# Designing a minibinder against an Aquimarina dehydrogenase

A phenylalanine in a surface loop marks this site on a dehydrogenase from Aquimarina, with other aromatic rings and a few charged side chains nearby. The starting design is a helical minibinder of 66 residues. Every complex described here is modelled, and every outcome is a prediction drawn from those models rather than a measurement.

Target sequence: MNKEIIQCITDFIKGGDESNLDKLNKVLHNEYRNIQSGFFSEKGLFIIDKEKYLTLIRENTFGGIPRTMKINLIEINGDIAYAKIVLESEKMVFNSLITLIKENENWYIIGNYPHFDYKAE

Starting binder sequence: MSVSEYAERVKNSEPLSEEEKRELFREAFRVADQAKRSGDEEDREEGEELEDALLPAAARFYFNKR

Backbone model:
């Protein structure tokens, strides 16, 4: 059902935006990976696991900026799901593919494949 | 410059100008990426350690400035 998946994604995004470590810890799978090609103008493969992400949030390196969310697609294949979302803050746009896994009747965020950059001026 | 020297420069990068930080980060990310692709396990571990120091510094620079 899409409601549980939408709620899981919402908690993930709000947890990050609000720097809510407890919420993030609950919705992130232990094997969570953020995987992206590039980081702004820097090239390379960047992998941020759950512990690194929580650390970046805890240290106020990430988070603290409200973003609106639009979900453009949700697909469910058994205990796997994925969604395409757009997040927008005052200065930035984020395009993410988010992956989820169902374990013990609960959905968890297990992957995020983002691209983000400054808005056009 | 060695991987460990880049890690030290990244840790001490706060007083650098915007242009100096951008050049340092570009060089450091490239070196970390190369080390992570090495066939040598020790090189890969060093590359991961540099990236671990580099991501917070670069994120503070890019998110705080924009």
């Amino acid at each position: 059902m899409n409601k549980e998946i939408i709620q899981c994604i919402t908690d993930f995004i709000k947890g990050g935006d609000e720097s809510n470590l407890d919420k993030l810890n609950k919705v992130l799978h232990n094997e969570y990976r953020n995987i992206q090609s590039g980081f702004f103008s820097e090239k390379g493969l960047f992998i941020i696991d759950k512990e690194k992400y929580l650390t970046l949030i805890r240290e106020n390196t990430f988070g603290g900026i409200p973003r609106t969310m639009k979900i453009n697609l949700i697909e469910i294949n058994g205990d796997i799901a994925y969604a395409k979302i757009v997040l927008e803050s005052e200065k930035m746009v984020f395009n993410s593919l988010i992956t989820l896994i169902k374990e013990n009747e609960n959905w968890y965020i297990i992957g995020n494949y983002p691209h983000f950059d400054y808005k056009a001026e | 410059m060695s991987v460990s020297e880049y890690a030290e420069r990244v840790k001490n990068s706060e007083p650098l100008s915007e242009e100096e930080k951008r050049e340092l980060f570009r060089e450091a990310f490239r070196v970390a990426d190369q080390a992570k692709r090495s066939g040598d396990e020790e090189d890969r571990e060093e590359g991961e350690e540099l990236e671990d120091a580099l991501l917070p510094a670069a994120a503070r620079f890019y998110f705080n400035k924009r």

The binder initially meets the target through its second and third helices and its tail. Each trial makes substitutions in the parent, the best design so far, and is compared with it.

## Trial 1: D52N

If you make D52N, predicted binding stays put. The binder's Asp52, on helix 3, forms a salt bridge with the target's Lys52, and asparagine removes the charge. The bridge may be dispensable, though the variant's placement is too uncertain to tell. The parent is kept.

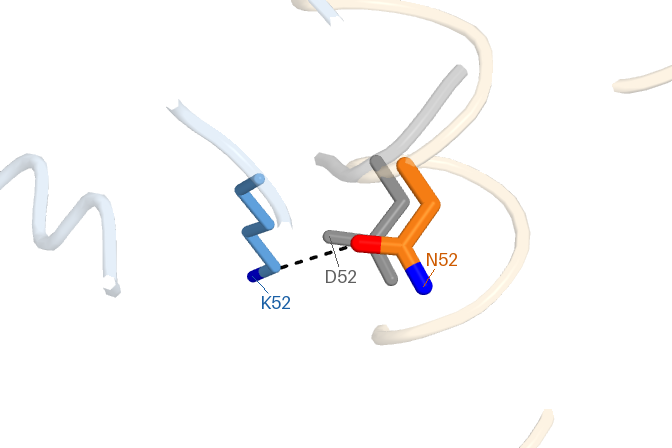
D52N beside the target's Lys52, with the old side chain gray, the new one orange and target residues blue. The close-ups each come from a single predicted structure, whose polar contacts are dashed; the discussion ignores those that don't recur across predictions.

## Trial 2: E51Y

The E51Y variant is predicted to bind about as well as the parent. Tyrosine lies against the target's Phe46, as glutamate did, while the binder's Lys36 loses its hydrogen bond to the backbone of target Leu45. The ring brings no net benefit and is not adopted.

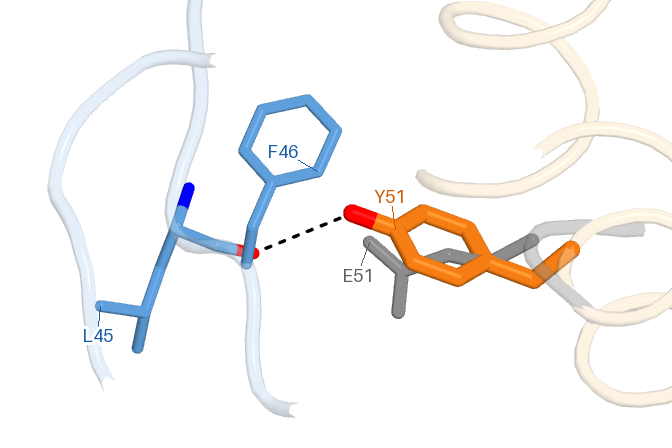
E51Y with the target's Leu45 and Phe46.

## Trial 3: A58P

Predicted affinity after A58P stands below the parent's. The binder's Ala58 rests on the target's Phe39, and the proline variant has no reliable placement. Proline lacks a backbone amide hydrogen and may distort helix 3 here, so alanine stays.

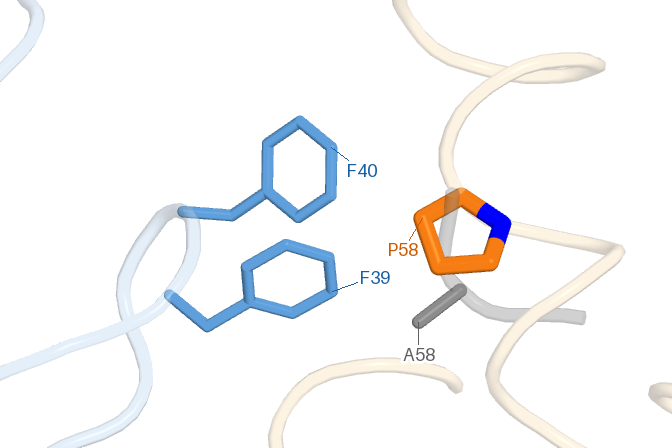
A58P near the target's Phe39 and Phe40.

## Trial 4: F25Y and K36V

For F25Y with K36V, computed binding is lower. On binder helix 2, Phe25 only grazes the target's Glu42, while Lys36 donates a hydrogen bond that valine's side chain cannot. The variant docks uncertainly, and neither substitution can be blamed separately. Both are dropped.

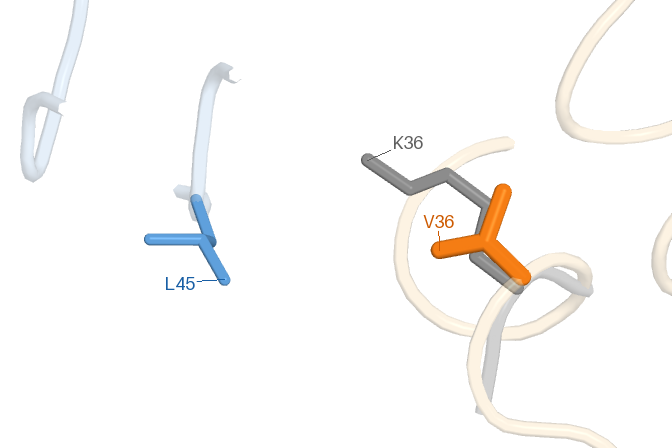
K36V near the target's Leu45, with the variant overlaid on the parent's pose.

## Trial 5: Y62F

Make Y62F, and predicted binding goes down. The binder's Tyr62, on helix 3, packs against target Phe39 and Phe40, hydrogen bonds to Ser41 and Glu42, and reaches Tyr118 through a backbone hydrogen bond. Removing its hydroxyl leaves no dependable pose, suggesting that this polar group helps anchor the binder. Tyrosine stays.

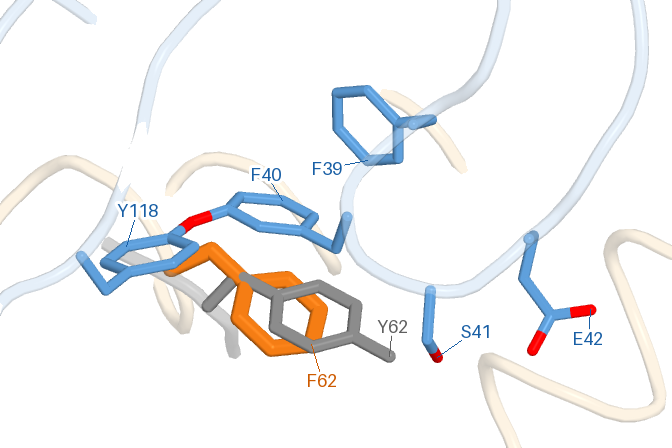
Y62F among the target's Phe39, Phe40, Ser41, Glu42 and Tyr118.

## Trial 6: E48H and R66F

This variant is expected to bind about the same as the parent. The binder's Glu48 brushes target Lys52, whereas histidine finds no lasting partner. At the tail, Phe66 lies on target Lys91 in place of arginine's contact with Tyr118, and binder Leu55 picks up target Phe46. These exchanges appear to balance, and neither substitution is kept.

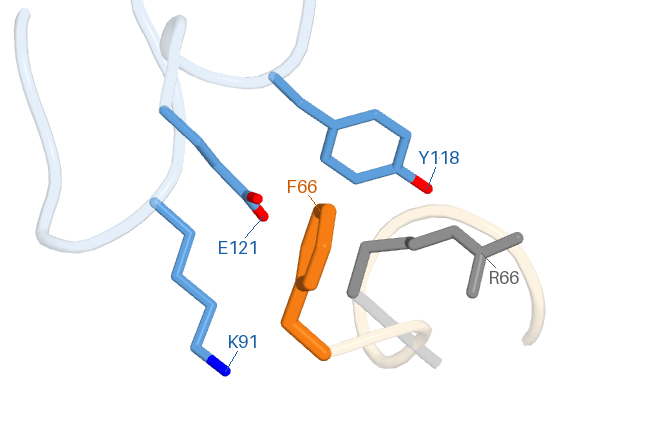
R66F with the target's Lys91, Tyr118 and Glu121.

## Trial 7: A59I

Modelled affinity after A59I is level with the parent's. On binder helix 3, Ala59 touches target Phe62. Isoleucine also reaches Phe39, Leu56 and Thr61, and binder Phe63 gains target Phe94. The extra packing may be offset by the cost of fitting a branched side chain. The parent is unchanged.

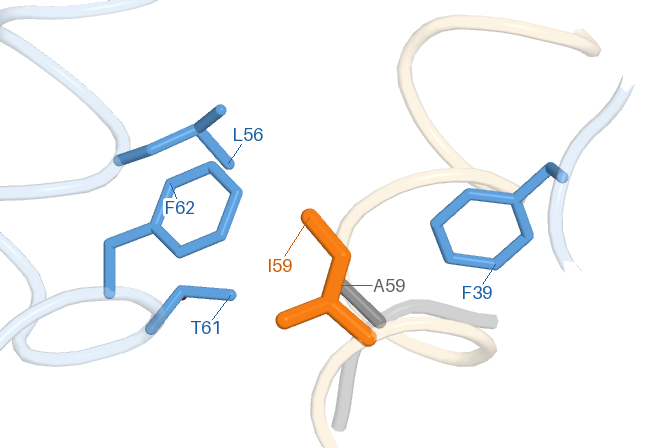
A59I among the target's Phe39, Leu56, Thr61 and Phe62.

## Trial 8: R26H

For R26H, predicted binding is higher. Arg26, on binder helix 2, scarcely meets the target's Glu42, but histidine packs against it and forms a hydrogen bond. The compact ring probably suits this distance better than a long, flexible arginine. Binder Tyr62 also settles against Glu42, and Arg66 gains a backbone hydrogen bond to target Lys91 and a salt bridge with Glu121. R26H is carried forward.

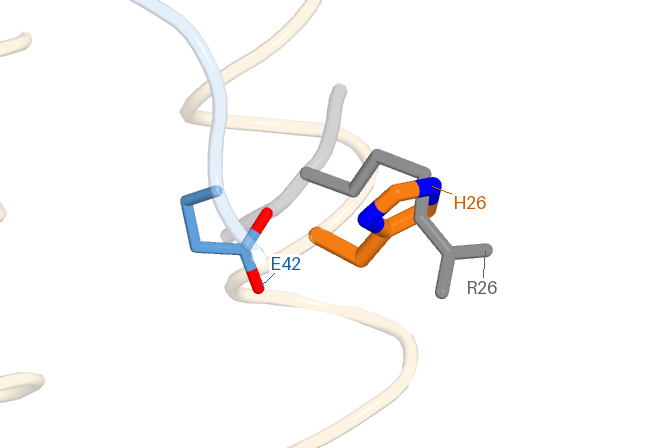
R26H beside the target's Glu42.

## Trial 9: A59G

If you make A59G, predicted binding goes up. Glycine gives up alanine's contact with target Phe62 and only skims Phe39 and Thr61. The binder's tail rearranges: Lys65 meets target Thr61 and Ile65 and hydrogen bonds to the Gly63 backbone, while Arg66 releases Lys91, Tyr118 and Glu121. Removing the methyl group may let helix 3 seat more comfortably. A59G joins the parent.

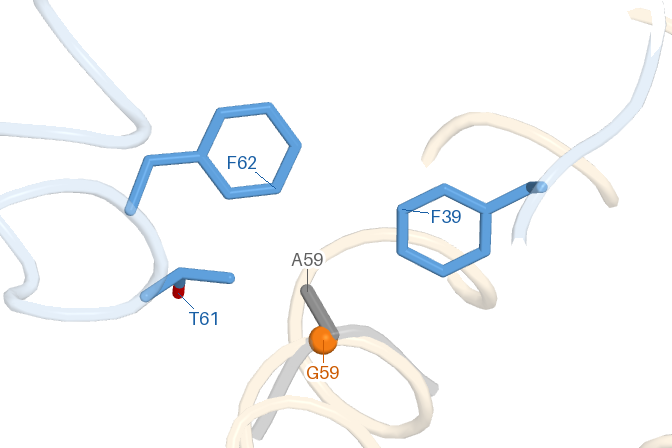
A59G with the target's Phe39, Thr61 and Phe62.

## Trial 10: A58M

The A58M variant is predicted to bind worse. Binder Ala58 now only grazes target Phe39, whereas methionine packs on Phe39 and Glu42. Other helix 3 residues gain contacts, but binder Tyr62 loses its hydrogen bond and packing with Glu42, and Lys65 leaves target Ile65. Methionine may crowd a space shared with binder Phe29, which touches the same target residues. It is not adopted.

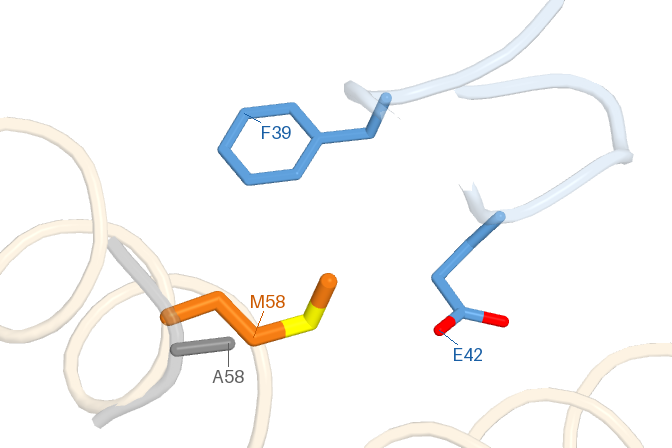
A58M with the target's Phe39 and Glu42.

## Trial 11: E51Y and D52E

Computed affinity after E51Y with D52E falls far below the parent's. The new side chains keep the packing on target Phe46 and the salt bridge with Lys52. However, binder Lys36 loses the Leu45 backbone and Pro56 leaves target Leu56, even as Arg60 gains Thr61. E51Y was neutral in an earlier parent, which casts suspicion on the longer acid or the combination without proving either. Both are discarded.

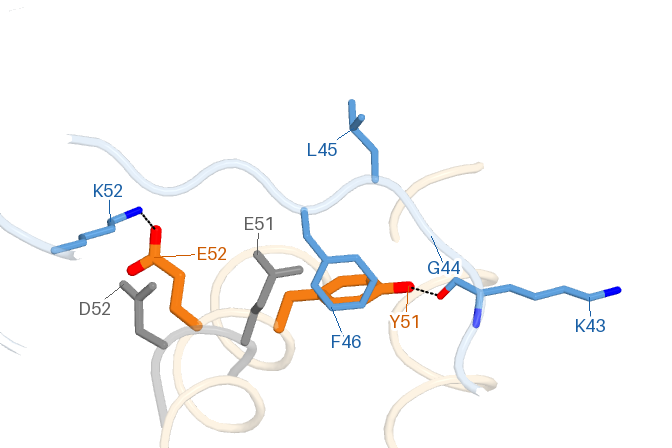
E51Y and D52E with the target's Lys43, Gly44, Leu45, Phe46 and Lys52.

## Trial 12: F29T

For F29T, predicted binding is much lower. Phe29, on binder helix 2, spans the target's Phe39, Glu42 and Phe46. The threonine variant cannot be placed with confidence, plausibly because the smaller side chain leaves a hydrophobic gap that nothing fills. The parent keeps Phe29.

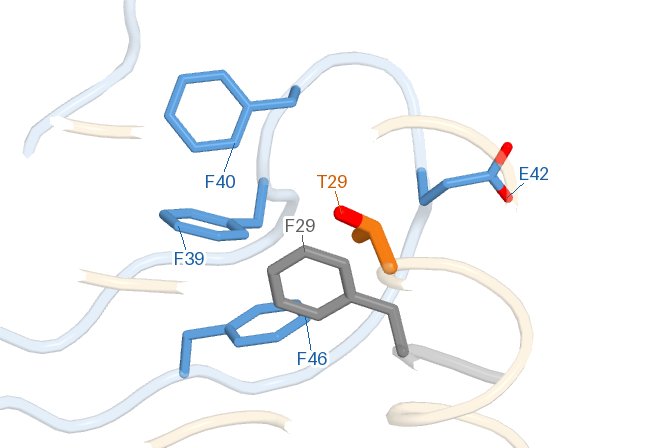
F29T near the target's Phe39, Phe40, Glu42 and Phe46.

## Trial 13: P56A

Make P56A, and modelled binding drops sharply. The binder's Pro56 packs on target Leu56, which alanine hardly reaches. Despite some new packing, binder Lys36 and Tyr62 lose hydrogen bonds to target Leu45 and Glu42, and Glu51 leaves Phe46. Such scattered losses suggest that proline shapes helix 3 as well as supplying a contact, and it stays.

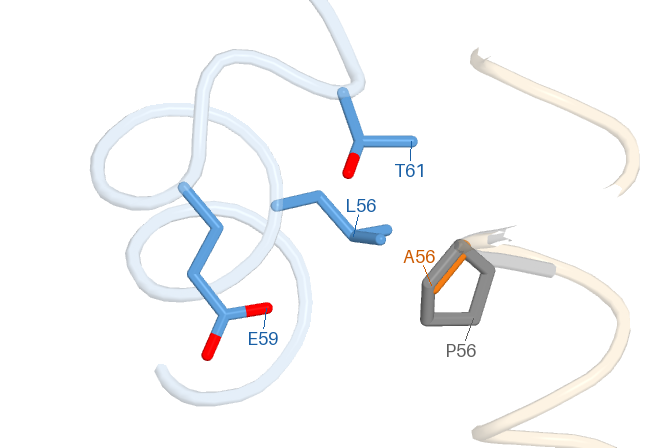
P56A with the target's Leu56, Glu59 and Thr61.

## Trial 14: G59L

The G59L variant is expected to bind far worse. Leucine presses on target Phe39, Leu56 and Thr61, much more than glycine does, but binder Tyr62, Phe63 and Lys65 lose packing on target Glu42, Phe39 and Thr61, respectively. Bulk here seems to buy local contact at the neighbours' expense, a trade on which isoleucine only broke even against alanine. Glycine stays.

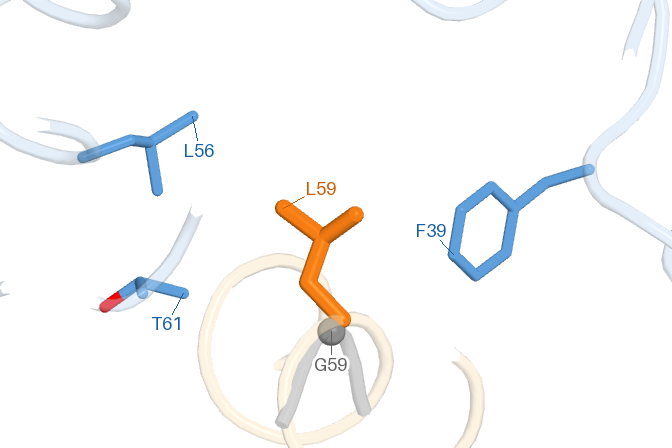
G59L among the target's Phe39, Leu56 and Thr61.

## Trial 15: L55F and Y62N

Predicted affinity after L55F with Y62N stands far below the parent's. Binder Leu55 fits against target Phe39 and Ile48, where phenylalanine may be too bulky, and asparagine has neither the ring nor the reach of Tyr62. No trustworthy pose emerges. Losing tyrosine fits the Y62F result, but the effects cannot be separated. Neither substitution is kept.

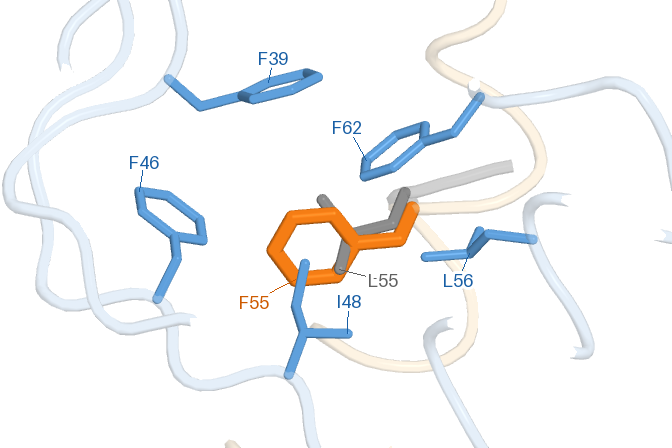
L55F, overlaid on the parent's pose, among the target's Phe39, Phe46, Ile48, Leu56 and Phe62.

## Trial 16: H26F and F29Y

For H26F with F29Y, computed binding is much lower. Phenylalanine cannot make the side-chain hydrogen bond that histidine offers target Glu42, and Tyr29 adds a hydroxyl where the parent packs against target Phe39 and Phe46. Either could be responsible, and the docking is too uncertain to say. Both are dropped.

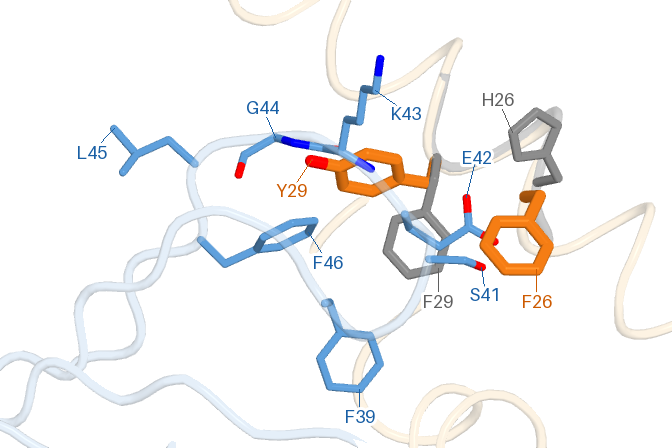
H26F and F29Y, overlaid on the parent's pose, with the target's Phe39 and Ser41 through Phe46.

## Trial 17: F29T and A58M

If you make F29T and A58M together, predicted binding goes up, although each alone lowered it. Binder Thr29 keeps contact with target Glu42, while Met58 covers Phe39, Glu42 and Phe46, the surface Phe29 used to occupy. Threonine apparently makes room and methionine fills it from the other helix. Binder Tyr62 now keeps its hold on Glu42, Leu55 gains target Phe46, and Glu48 forms a salt bridge with target Lys52. Both substitutions are carried forward.

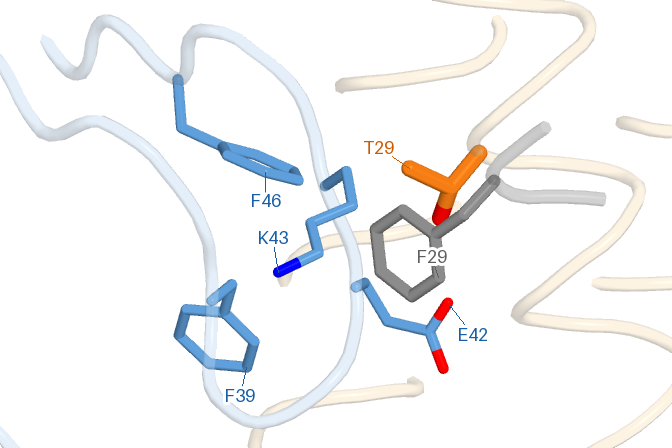
F29T with the target's Phe39, Glu42, Lys43 and Phe46.

## Trial 18: A32M

The A32M variant is predicted to bind better. Ala32, on binder helix 2, has no consistent target contact, whereas methionine reaches Phe46, probably covering more of its hydrophobic ring. Binder Asp33 gains packing on target Gly44 and a hydrogen bond to the Leu45 backbone, and His26 adds a backbone hydrogen bond with Glu42. The Glu48 salt bridge is lost. A32M is kept.

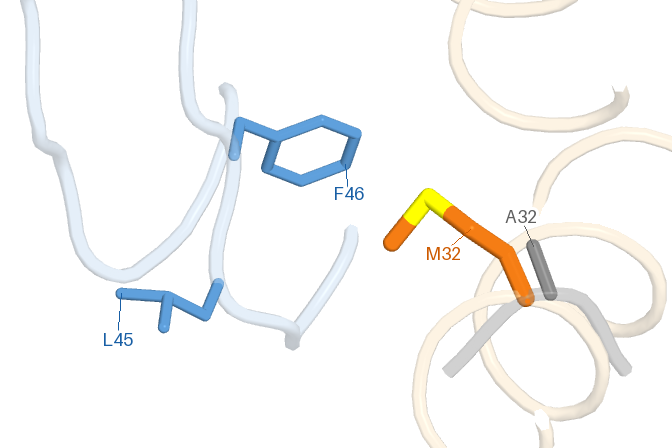
A32M with the target's Leu45 and Phe46.

## The final design

The best design carries R26H, F29T, A32M, A58M and A59G. It is predicted to bind far better than the starting binder, with a confidently modelled interface.

Final binder sequence: MSVSEYAERVKNSEPLSEEEKRELFHEATRVMDQAKRSGDEEDREEGEELEDALLPAMGRFYFNKR

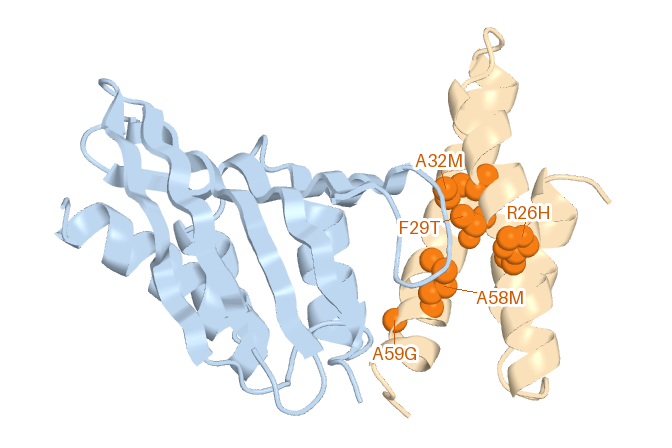
The final complex, with the target pale blue, the binder pale orange and the side chains that differ from the start shown as orange spheres.

## What this target wants from a binder

The predictions favor hydrophobic cover over the target's Phe39 and Phe46. Binder Leu55 and Met58 touch both, Met32 adds to Phe46, and Phe63 sits against the aromatic cluster around target Phe40. Binder positions 29 and 58 are best chosen together, with one large side chain and one small.

They also favor hydrogen bonding along the target's loop and the adjoining strand: binder His26 at Glu42, Tyr62 with its hydroxyl at Ser41 and Glu42, and Asp33 and Lys36 at the Leu45 backbone. Binder helix 3 fares best with proline at 56 and glycine at 59, while the charge at 52 and the contacts of Arg66 appear more negotiable.

The predictions argue against proline at binder position 58, leucine at 59, alanine at 56, removing the Tyr62 hydroxyl, and shrinking position 29 without filling the space it leaves.